Antibody Fv design against a Ferroglobus response regulator receiver protein

The target was a response regulator receiver protein from Ferroglobus, possibly a single domain of it. Its site comprised the helix from Pro12 to Ile21, the acidic stretch Glu9 to Asp11, strand residues including Asp51 and Ile78, and the segment from Lys100 to Ile107.

Target sequence: MGLKVLVVEDDPVVREILKTILKDHFVIEADNGEEAVKLYKYHKPDVVLMDIVLPDKDRIQATEEILKEDENAVIIGITAFAAAKKEAMLKAGAKEVIEKPLNRTKILEAIERYAKAK

Starting antibody Fv: VH: EVQLVESGGALVQPGRSLRLSCAASGFTISESFMHWVRQAPGKGLEWVSGIVPSGSIYGYADSVKGRFTISRDNAKNSLYLQVNSLRAEDTALYYCVKIDYKVEGDNLQLTISSYWGQGTLVTVSS VL: DIVMTQFPLSLPVTPGEPASISCRSSQSVVNILGFTRLDWYLQKPGQSPQLLIYLVSNRASGVPDRFSGSGSGTDFTLKISRVEAEDVGVYYCMQSLRRVTFGQGTRLEIK

Modelled complex:
Amino acid sequence: MGLKVLVVEDDPVVREILKTILKDHFVIEADNGEEAVKLYKYHKPDVVLMDIVLPDKDRIQATEEILKEDENAVIIGITAFAAAKKEAMLKAGAKEVIEKPLNRTKILEAIERYAKAK
Amino acid sequence: EVQLVESGGALVQPGRSLRLSCAASGFTISESFMHWVRQAPGKGLEWVSGIVPSGSIYGYADSVKGRFTISRDNAKNSLYLQVNSLRAEDTALYYCVKIDYKVEGDNLQLTISSYWGQGTLVTVSS
Amino acid sequence: DIVMTQFPLSLPVTPGEPASISCRSSQSVVNILGFTRLDWYLQKPGQSPQLLIYLVSNRASGVPDRFSGSGSGTDFTLKISRVEAEDVGVYYCMQSLRRVTFGQGTRLEIK
Repeated sequence: MGLKVLVVEDDPVVREILKTILKDHFVIEADNGEEAVKLYKYHKPDVVLMDIVLPDKDRIQATEEILKEDENAVIIGITAFAAAKKEAMLKAGAKEVIEKPLNRTKILEAIERYAKAK
Repeated sequence: EVQLVESGGALVQPGRSLRLSCAASGFTISESFMHWVRQAPGKGLEWVSGIVPSGSIYGYADSVKGRFTISRDNAKNSLYLQVNSLRAEDTALYYCVKIDYKVEGDNLQLTISSYWGQGTLVTVSS
Repeated sequence: DIVMTQFPLSLPVTPGEPASISCRSSQSVVNILGFTRLDWYLQKPGQSPQLLIYLVSNRASGVPDRFSGSGSGTDFTLKISRVEAEDVGVYYCMQSLRRVTFGQGTRLEIK
């Protein structure tokens, strides 16, 4: 019934919070881009929530590598840093880049909106 | 009432091992973020390691990585730290720490509470 | 790897006067949900540390309103509007975005 959601986030507290919010889904966790690529290949998640932090080269590279492996990957970038980071992630192939802060509704709507596009 | 009671600290020679324990009461340990934090005599606080409610490892400080192992026994409601290959710089008071995160509402309002034990002393001396 | 740098490291204060402690992180400490993972702890003499301020500016339960936190980016400040004798101790800033790192501590004492 639920989706496989790969969450790429450094903060273990937030990963635990997201698992509660996404309790009807299967959550896969990564705390860096390299691990995210490995876990994407292994689990083939329906949606990736990609936290864009500074420095962000790691996340952009992971997005590019995932899309090279799966051109139909659904990657949603999330950032506190607007214009320049948004453009870089969209160029890398993210479906959308959402600005922080998030709330329950934004998280659930983003998952549902782009999972269907896959 | 939240209580955290550390034990297992001792005076030991370099290269030896100890197992530090933290007996928790007043809450269910598997529902909490648990950490070890140490403080060398006269020095500041140094985080050592942590474990999240789901059982995943929060991480290890670089100074202890490969030598220390955090674990949890949910049936005994206890947190452990296996400290191997002890060095003089590991001499410290080791605190067991519980951190609560309460999330409310659609906007994810976050309240944090922190509880610390009294510590157990590890002294590494030749 | 996130380094937390406090200033000053020693802070003698006359009772009733304000105090201010600065903390700088070597990089951003904001997570995916927009929380800034910067907390302040106080360790009074002979006691375990206690949480004062969490997420930059929120007072922990039981903390008097003379304590306030502020900051943005990588620069954070703890202020005490009027120092009391019970405020003596070592103040630590702490990040918990990636692992956990404390600042060096600021020793506040009555002069």

All structures and binding effects described here were computed, not measured. Numbering runs sequentially along each chain rather than by an antibody scheme. Each design was made from, and compared with, the best one so far, called the template.

1. Light-chain N31I replaced a CDR-L1 asparagine that hydrogen-bonded to target Asp11 and Lys100 and lay against Val14. Predicted binding was on a par with the template. The isoleucine only grazed target Ala80, and light-chain Ile32 let go of Glu9. Light-chain Arg98 gained contact with Asp11, but the contacts did not fully explain why the losses cost so little.

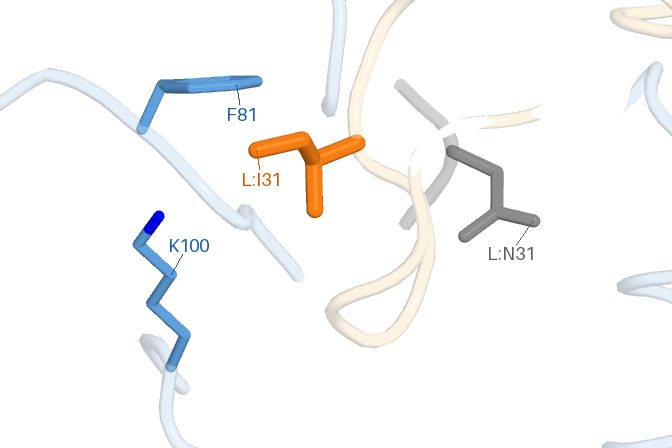
Light-chain N31I near target Phe81 and Lys100, with the old binder laid onto the new pose, the old side chain gray, the new one orange and target residues blue. In every panel, a dashed line is a polar contact in that particular model; the text follows the consensus of the predictions, so the two can differ.

2. Heavy-chain Y58W enlarged a CDR-H2 ring that rested on target Pro12. For this binder, the swap was predicted to be neutral. Tryptophan touched both Pro12 and Val13, and light-chain Leu97 gained a backbone hydrogen bond to Asp11. Tyrosine probably covered the proline well enough already.

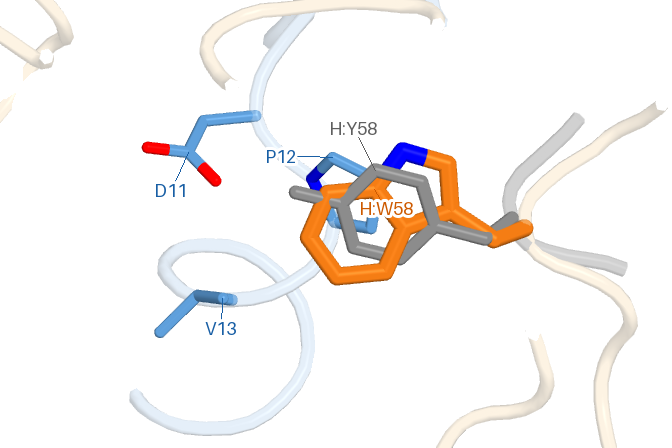
Heavy-chain Y58W beside target Asp11, Pro12 and Val13.

3. Heavy-chain F33Y + light-chain L97Y changed a CDR-H1 phenylalanine lying against target Val13 and Glu16 and a CDR-L3 leucine touching Asp11. With both swaps, the binder was expected to grip more tightly, and this design became the template. Heavy-chain Tyr33 kept the same partners, while light-chain Tyr97 packed against Asp10 and Asp11 and hydrogen-bonded to Asp10. A side chain able to donate a hydrogen bond plausibly suited this acidic loop, though neither swap was tested alone.

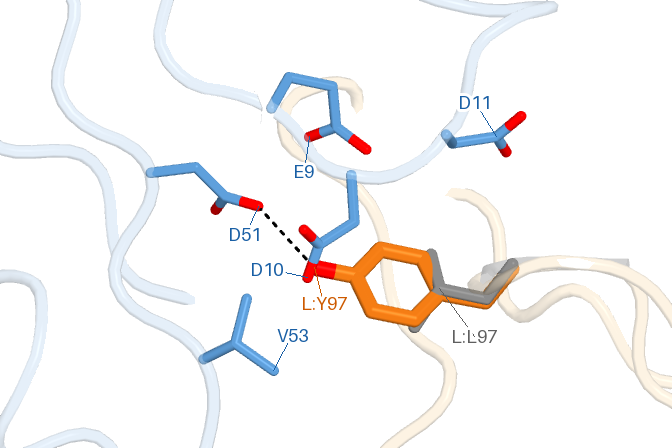
Light-chain L97Y with target Glu9, Asp10, Asp11, Asp51 and Val53.

4. Heavy-chain Y33D + light-chain N31L removed the ring over target Val13 and Glu16 along with the amide bonded to Asp11. The resulting binder was predicted to bind far more loosely. No reliable pose emerged, so its contacts could not be read. Placing an acid near Glu16 or a leucine against Asp11 could each have been costly, and this design could not separate them.

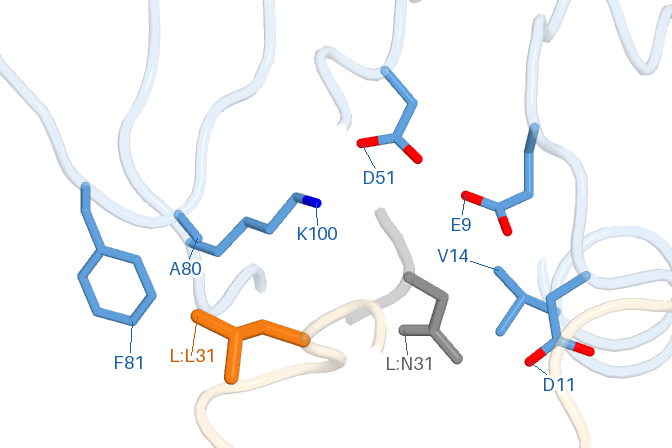
Light-chain N31L laid onto the earlier design's pose, near target Glu9, Asp11, Val14 and Lys100.

5. Heavy-chain Y33D was next made alone, again taking the ring off target Val13 and Glu16. Relative to the template, the modelled interaction was neither stronger nor weaker. The aspartate hardly reached Val13, and heavy-chain Ser54 lost its backbone hydrogen bond to Glu16. The ring thus seemed dispensable, which pointed to light-chain N31L, or the combination, as the problem in design 4. Since isoleucine had been tolerated at light-chain 31, loss of the amide was not a sufficient explanation.

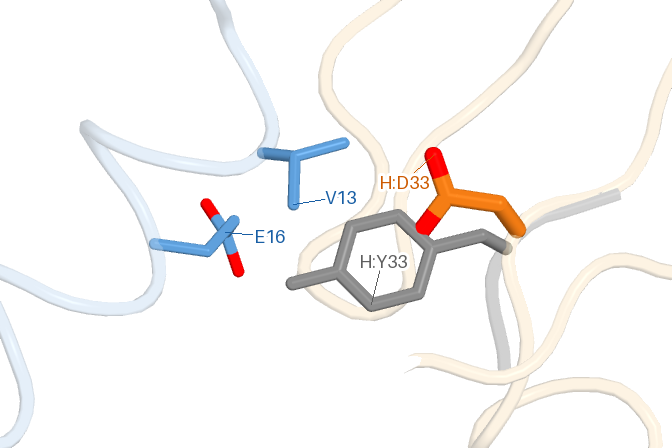
Heavy-chain Y33D beside target Val13 and Glu16.

6. Light-chain L33F altered a CDR-L1 leucine nestled among target Val14, Ile17 and Leu102. The computed result was parity with the template. Phenylalanine kept those partners and reached Leu18 and Ile107. Light-chain Ile32 and Tyr97 gained backbone hydrogen bonds to the target, while light-chain Asn31 lost its bond to Lys100. This hydrophobic groove apparently had room for a ring but offered no net reward for it.

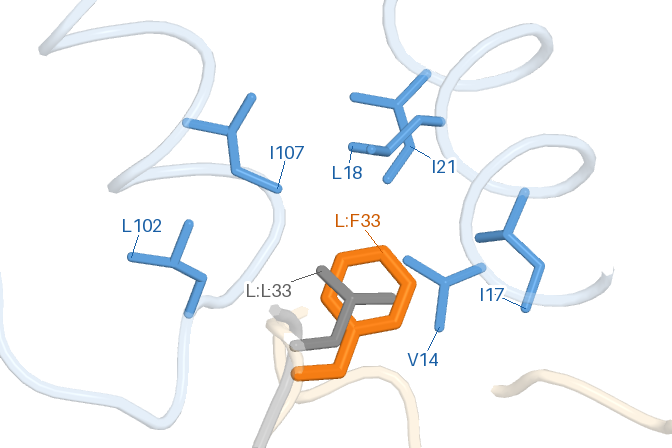
Light-chain L33F among target Val14, Ile17, Leu18, Ile21, Leu102 and Ile107.

7. Heavy-chain Y58I put a branched aliphatic side chain in place of the ring on target Pro12. The swap was predicted to hinder binding. Isoleucine made no lasting target contact and the pose shifted: heavy-chain Tyr33 moved from Val13 to Pro12, and heavy-chain Val52 left Glu16. Because tryptophan had been tolerated here, an aromatic face on the proline likely helped hold the pose.

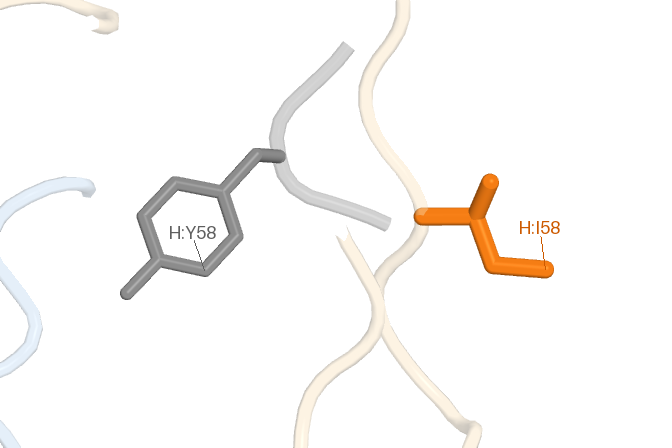
Heavy-chain Y58I with the old binder laid onto the new pose and no target residue close enough to draw.

8. Heavy-chain V103S made a polar residue of the CDR-H3 valine touching target Ile17. The binder was then expected to hold the target more loosely than the template did. Serine scarcely met Ile17, and heavy-chain Leu108 lost contact with Arg104, although heavy-chain Asp106 gained packing against Thr105. A small hydroxyl side chain was probably a poor cover for the nonpolar isoleucine.

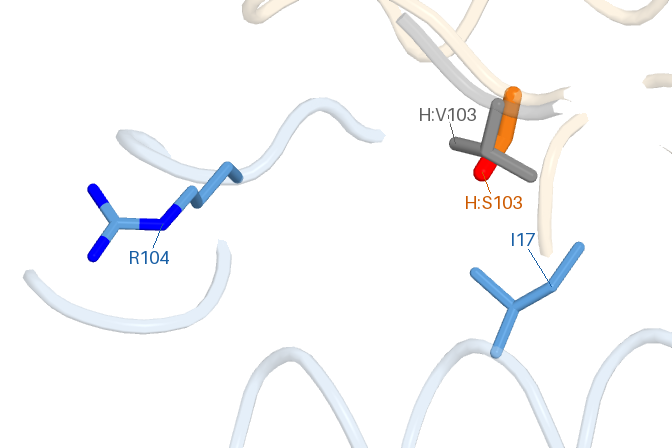
Heavy-chain V103S near target Ile17 and Arg104.

9. Heavy-chain V52K introduced a long, positive side chain where a CDR-H2 valine lay against target Glu16. With this swap, predicted binding became looser. The lysine formed a salt bridge with target Asp31 instead of Glu16 and hydrogen-bonded to the Asp10 backbone. The pose moved, and heavy-chain Ser54 lost its hydrogen bonds to Glu16. The new charge pair seemingly did not repay the disturbance along the helix.

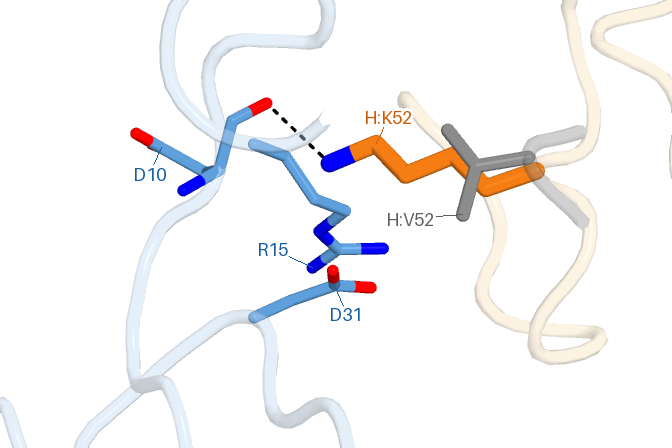
Heavy-chain V52K with target Asp10, Arg15 and Asp31, the old binder laid onto the new pose.

10. Heavy-chain I57W changed a CDR-H2 isoleucine that had no consistent contact with the target. The modelled interaction was stronger, and this design became the template. Tryptophan took over target Pro12 from heavy-chain Tyr58. Heavy-chain Val52 also reached the proline, and heavy-chain Ser56 gained hydrogen bonds to Glu16 and Lys19. Proline rings pack well against aromatic faces, and supplying one from this position may have seated the whole loop better.

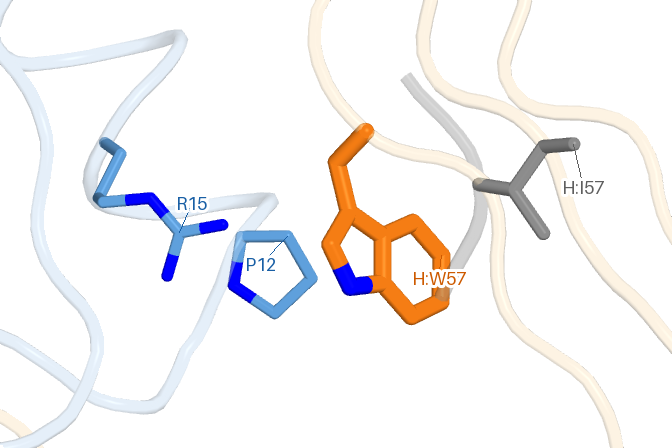
Heavy-chain I57W beside target Pro12 and Arg15.

11. Heavy-chain P53N + light-chain I32N replaced a CDR-H2 proline against target Glu16 and a CDR-L1 isoleucine tucked among Glu9, Leu49, Asp51 and Ile78. The predicted result was a large loss relative to the template. Heavy-chain Asn53 kept the Glu16 contact and added a hydrogen bond. Light-chain Asn32 bonded to Glu9 but gave up the pocket packing, and light-chain Asn31 came away from Asp11 and Lys100. Emptying the pocket was a plausible cause, but removing the proline may also have loosened CDR-H2, and neither swap was isolated.

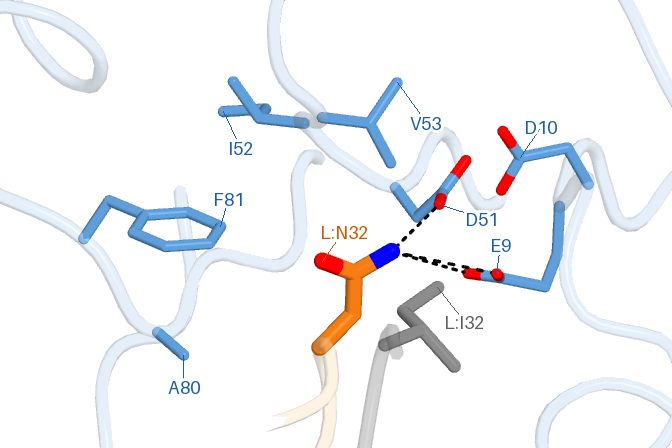
Light-chain I32N with target Glu9, Asp10, Asp51, Val53 and Phe81.

12. Heavy-chain Y33W enlarged the ring over target Val13 and Glu16. For this binder, the swap was computed to hinder binding. Tryptophan kept both partners and extended to Pro12, while heavy-chain Val52 lost that proline and light-chain Ile32 picked up Val14. As phenylalanine, tyrosine and aspartate had all been accommodated here, the extra bulk may have crowded CDR-H2.

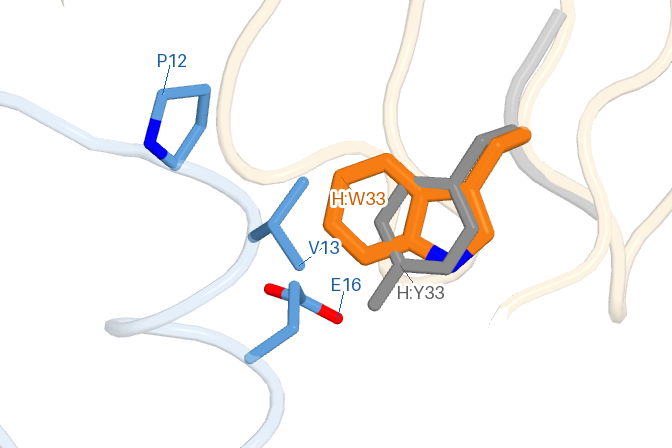
Heavy-chain Y33W against target Pro12, Val13 and Glu16.

13. Light-chain L33K put a charge in place of the leucine that packed among target Val14, Ile17 and Leu102 and shared a backbone hydrogen bond with Leu102. The binder was expected to grip far more loosely than the template. No dependable pose was obtained. With leucine and phenylalanine both accepted, the likely reason was the cost of burying a charged amine in a hydrophobic groove.

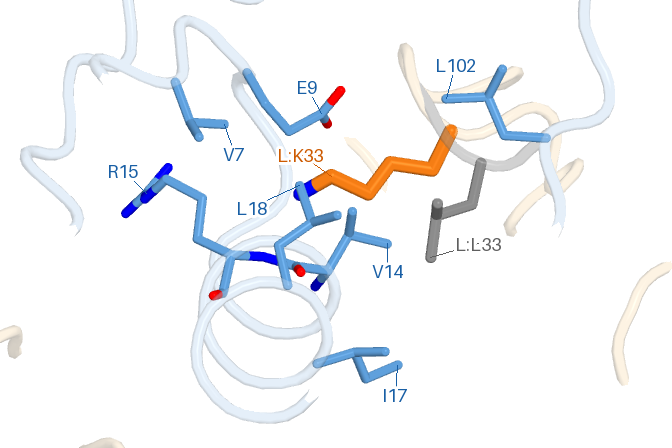
Light-chain L33K laid onto the earlier design's pose, near target Val14, Ile17, Leu18 and Leu102.

14. Heavy-chain S54Y replaced a CDR-H2 serine hydrogen-bonded to target Glu16 and Lys19. The binder was predicted to bind about as before. Tyrosine found no stable partner, and heavy-chain Val52, Pro53 and Ser56 lost contacts with Pro12, Glu16 and Glu29, respectively. The serine's bonds were perhaps worth little because water competes well for charged surface residues.

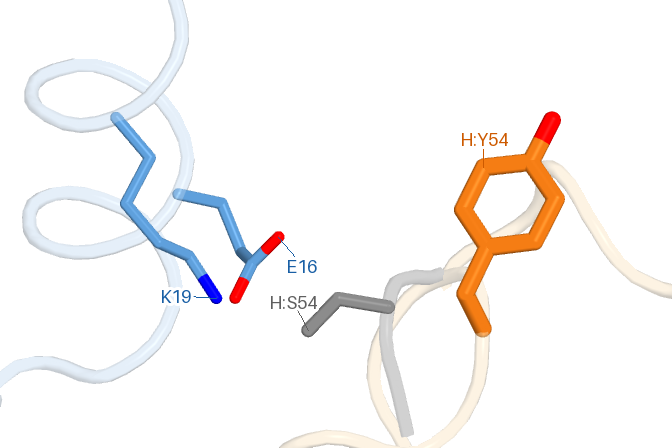
Heavy-chain S54Y near target Glu16 and Lys19.

15. Light-chain I32M exchanged the branched side chain among target Glu9, Leu49, Asp51 and Ile78 for a longer, flexible one. The computed interaction was stronger, and this design became the template. Methionine kept those partners and the backbone hydrogen bond to Glu9, and also reached Val7 and Leu102. It probably threaded past the acidic residues to fill more of the pocket's hydrophobic interior.

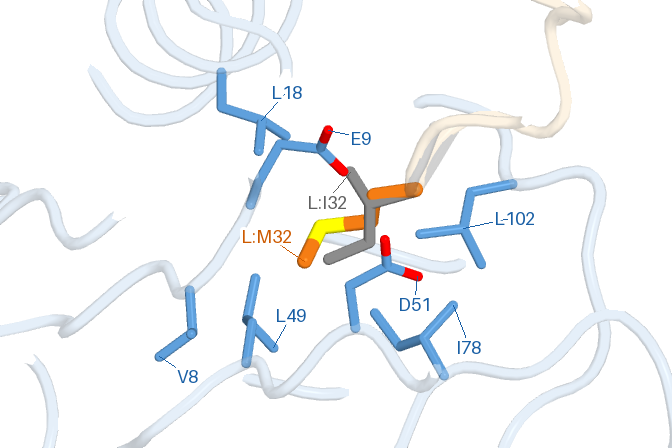
Light-chain I32M among target Glu9, Leu18, Leu49, Asp51, Ile78 and Leu102.

16. Light-chain R98V removed the CDR-L3 arginine that formed a salt bridge with target Asp10. Predicted binding came out level with the template. Valine simply rested against Asp10, and light-chain Arg37 lost its packing against Asp11. The Asp10 salt bridge evidently added little net stability, as is common for charge pairs exposed to solvent.

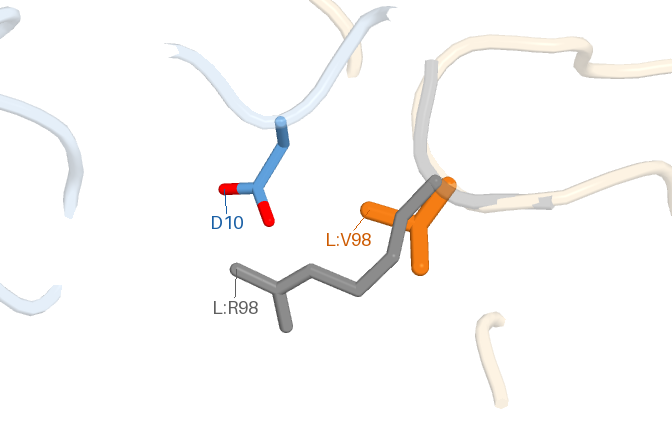
Light-chain R98V beside target Asp10.

17. Heavy-chain Y33W + light-chain S96R changed the tyrosine on target Val13 and Glu16 and a CDR-L3 serine that only brushed Asp11. Together, the swaps were predicted to hinder binding. The arginine likewise hardly met Asp11. Tryptophan again spread onto Pro12, while heavy-chain Val52 lost that contact, heavy-chain Pro53 left Glu16 and heavy-chain Ser54 lost its backbone bond to it. This echoed the crowding inferred for design 12, though the arginine's own effect remained unknown.

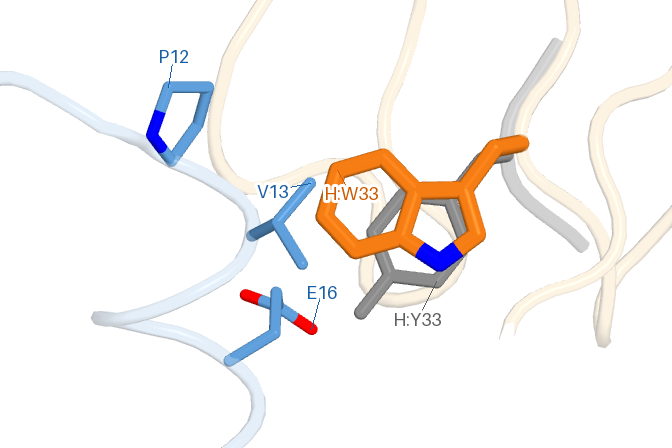
Heavy-chain Y33W with target Pro12, Val13 and Glu16.

The best overall was design 15, carrying heavy-chain F33Y + I57W and light-chain I32M + L97Y. It was predicted to bind far better than the starting Fv, with a confidently modelled interface.

Final sequence: VH: EVQLVESGGALVQPGRSLRLSCAASGFTISESYMHWVRQAPGKGLEWVSGIVPSGSWYGYADSVKGRFTISRDNAKNSLYLQVNSLRAEDTALYYCVKIDYKVEGDNLQLTISSYWGQGTLVTVSS VL: DIVMTQFPLSLPVTPGEPASISCRSSQSVVNMLGFTRLDWYLQKPGQSPQLLIYLVSNRASGVPDRFSGSGSGTDFTLKISRVEAEDVGVYYCMQSYRRVTFGQGTRLEIK

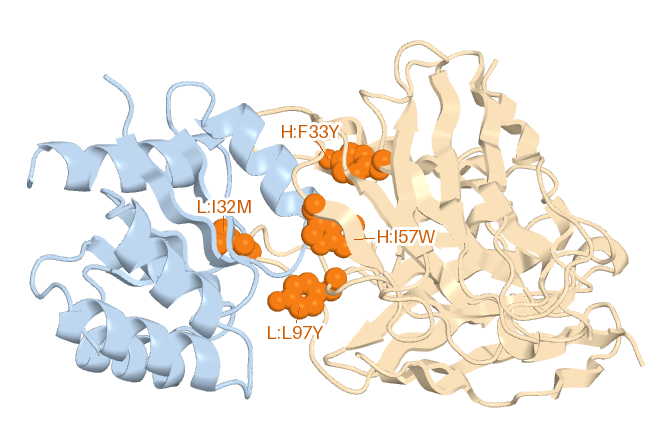
The whole final complex, with the target pale blue, the binder pale orange and side chains that differ from the start as orange spheres.

The predictions favored hydrophobic anchors in CDR-L1: methionine at light-chain 32, reaching toward target Val7, Leu49 and Ile78, and leucine or phenylalanine at light-chain 33, against Val14, Ile17 and Leu102. They also favored a nonpolar side chain at heavy-chain 103 for target Ile17, and an aromatic face on Pro12, best supplied by tryptophan at heavy-chain 57. Tyrosine at light-chain 97 appeared to suit target Asp10 and Asp11, although it was introduced only alongside heavy-chain Tyr33. Heavy-chain Gly105, Asp106 and Leu108 held the target's Asn103 to Thr105 stretch, and light-chain Arg37 paired with Asp11, but none was varied.

The predictions disfavored a charge at light-chain 33, serine at heavy-chain 103, lysine at heavy-chain 52, tryptophan at heavy-chain 33, and removal of the ring covering target Pro12. Leucine at light-chain 31 and asparagine at light-chain 32 or heavy-chain 53 remained suspect, having appeared only in paired swaps. The polar contacts of heavy-chain Ser54 and light-chain Arg98 were each expendable, so the modelled preference was for well-fitted nonpolar packing ahead of additional surface charge pairs.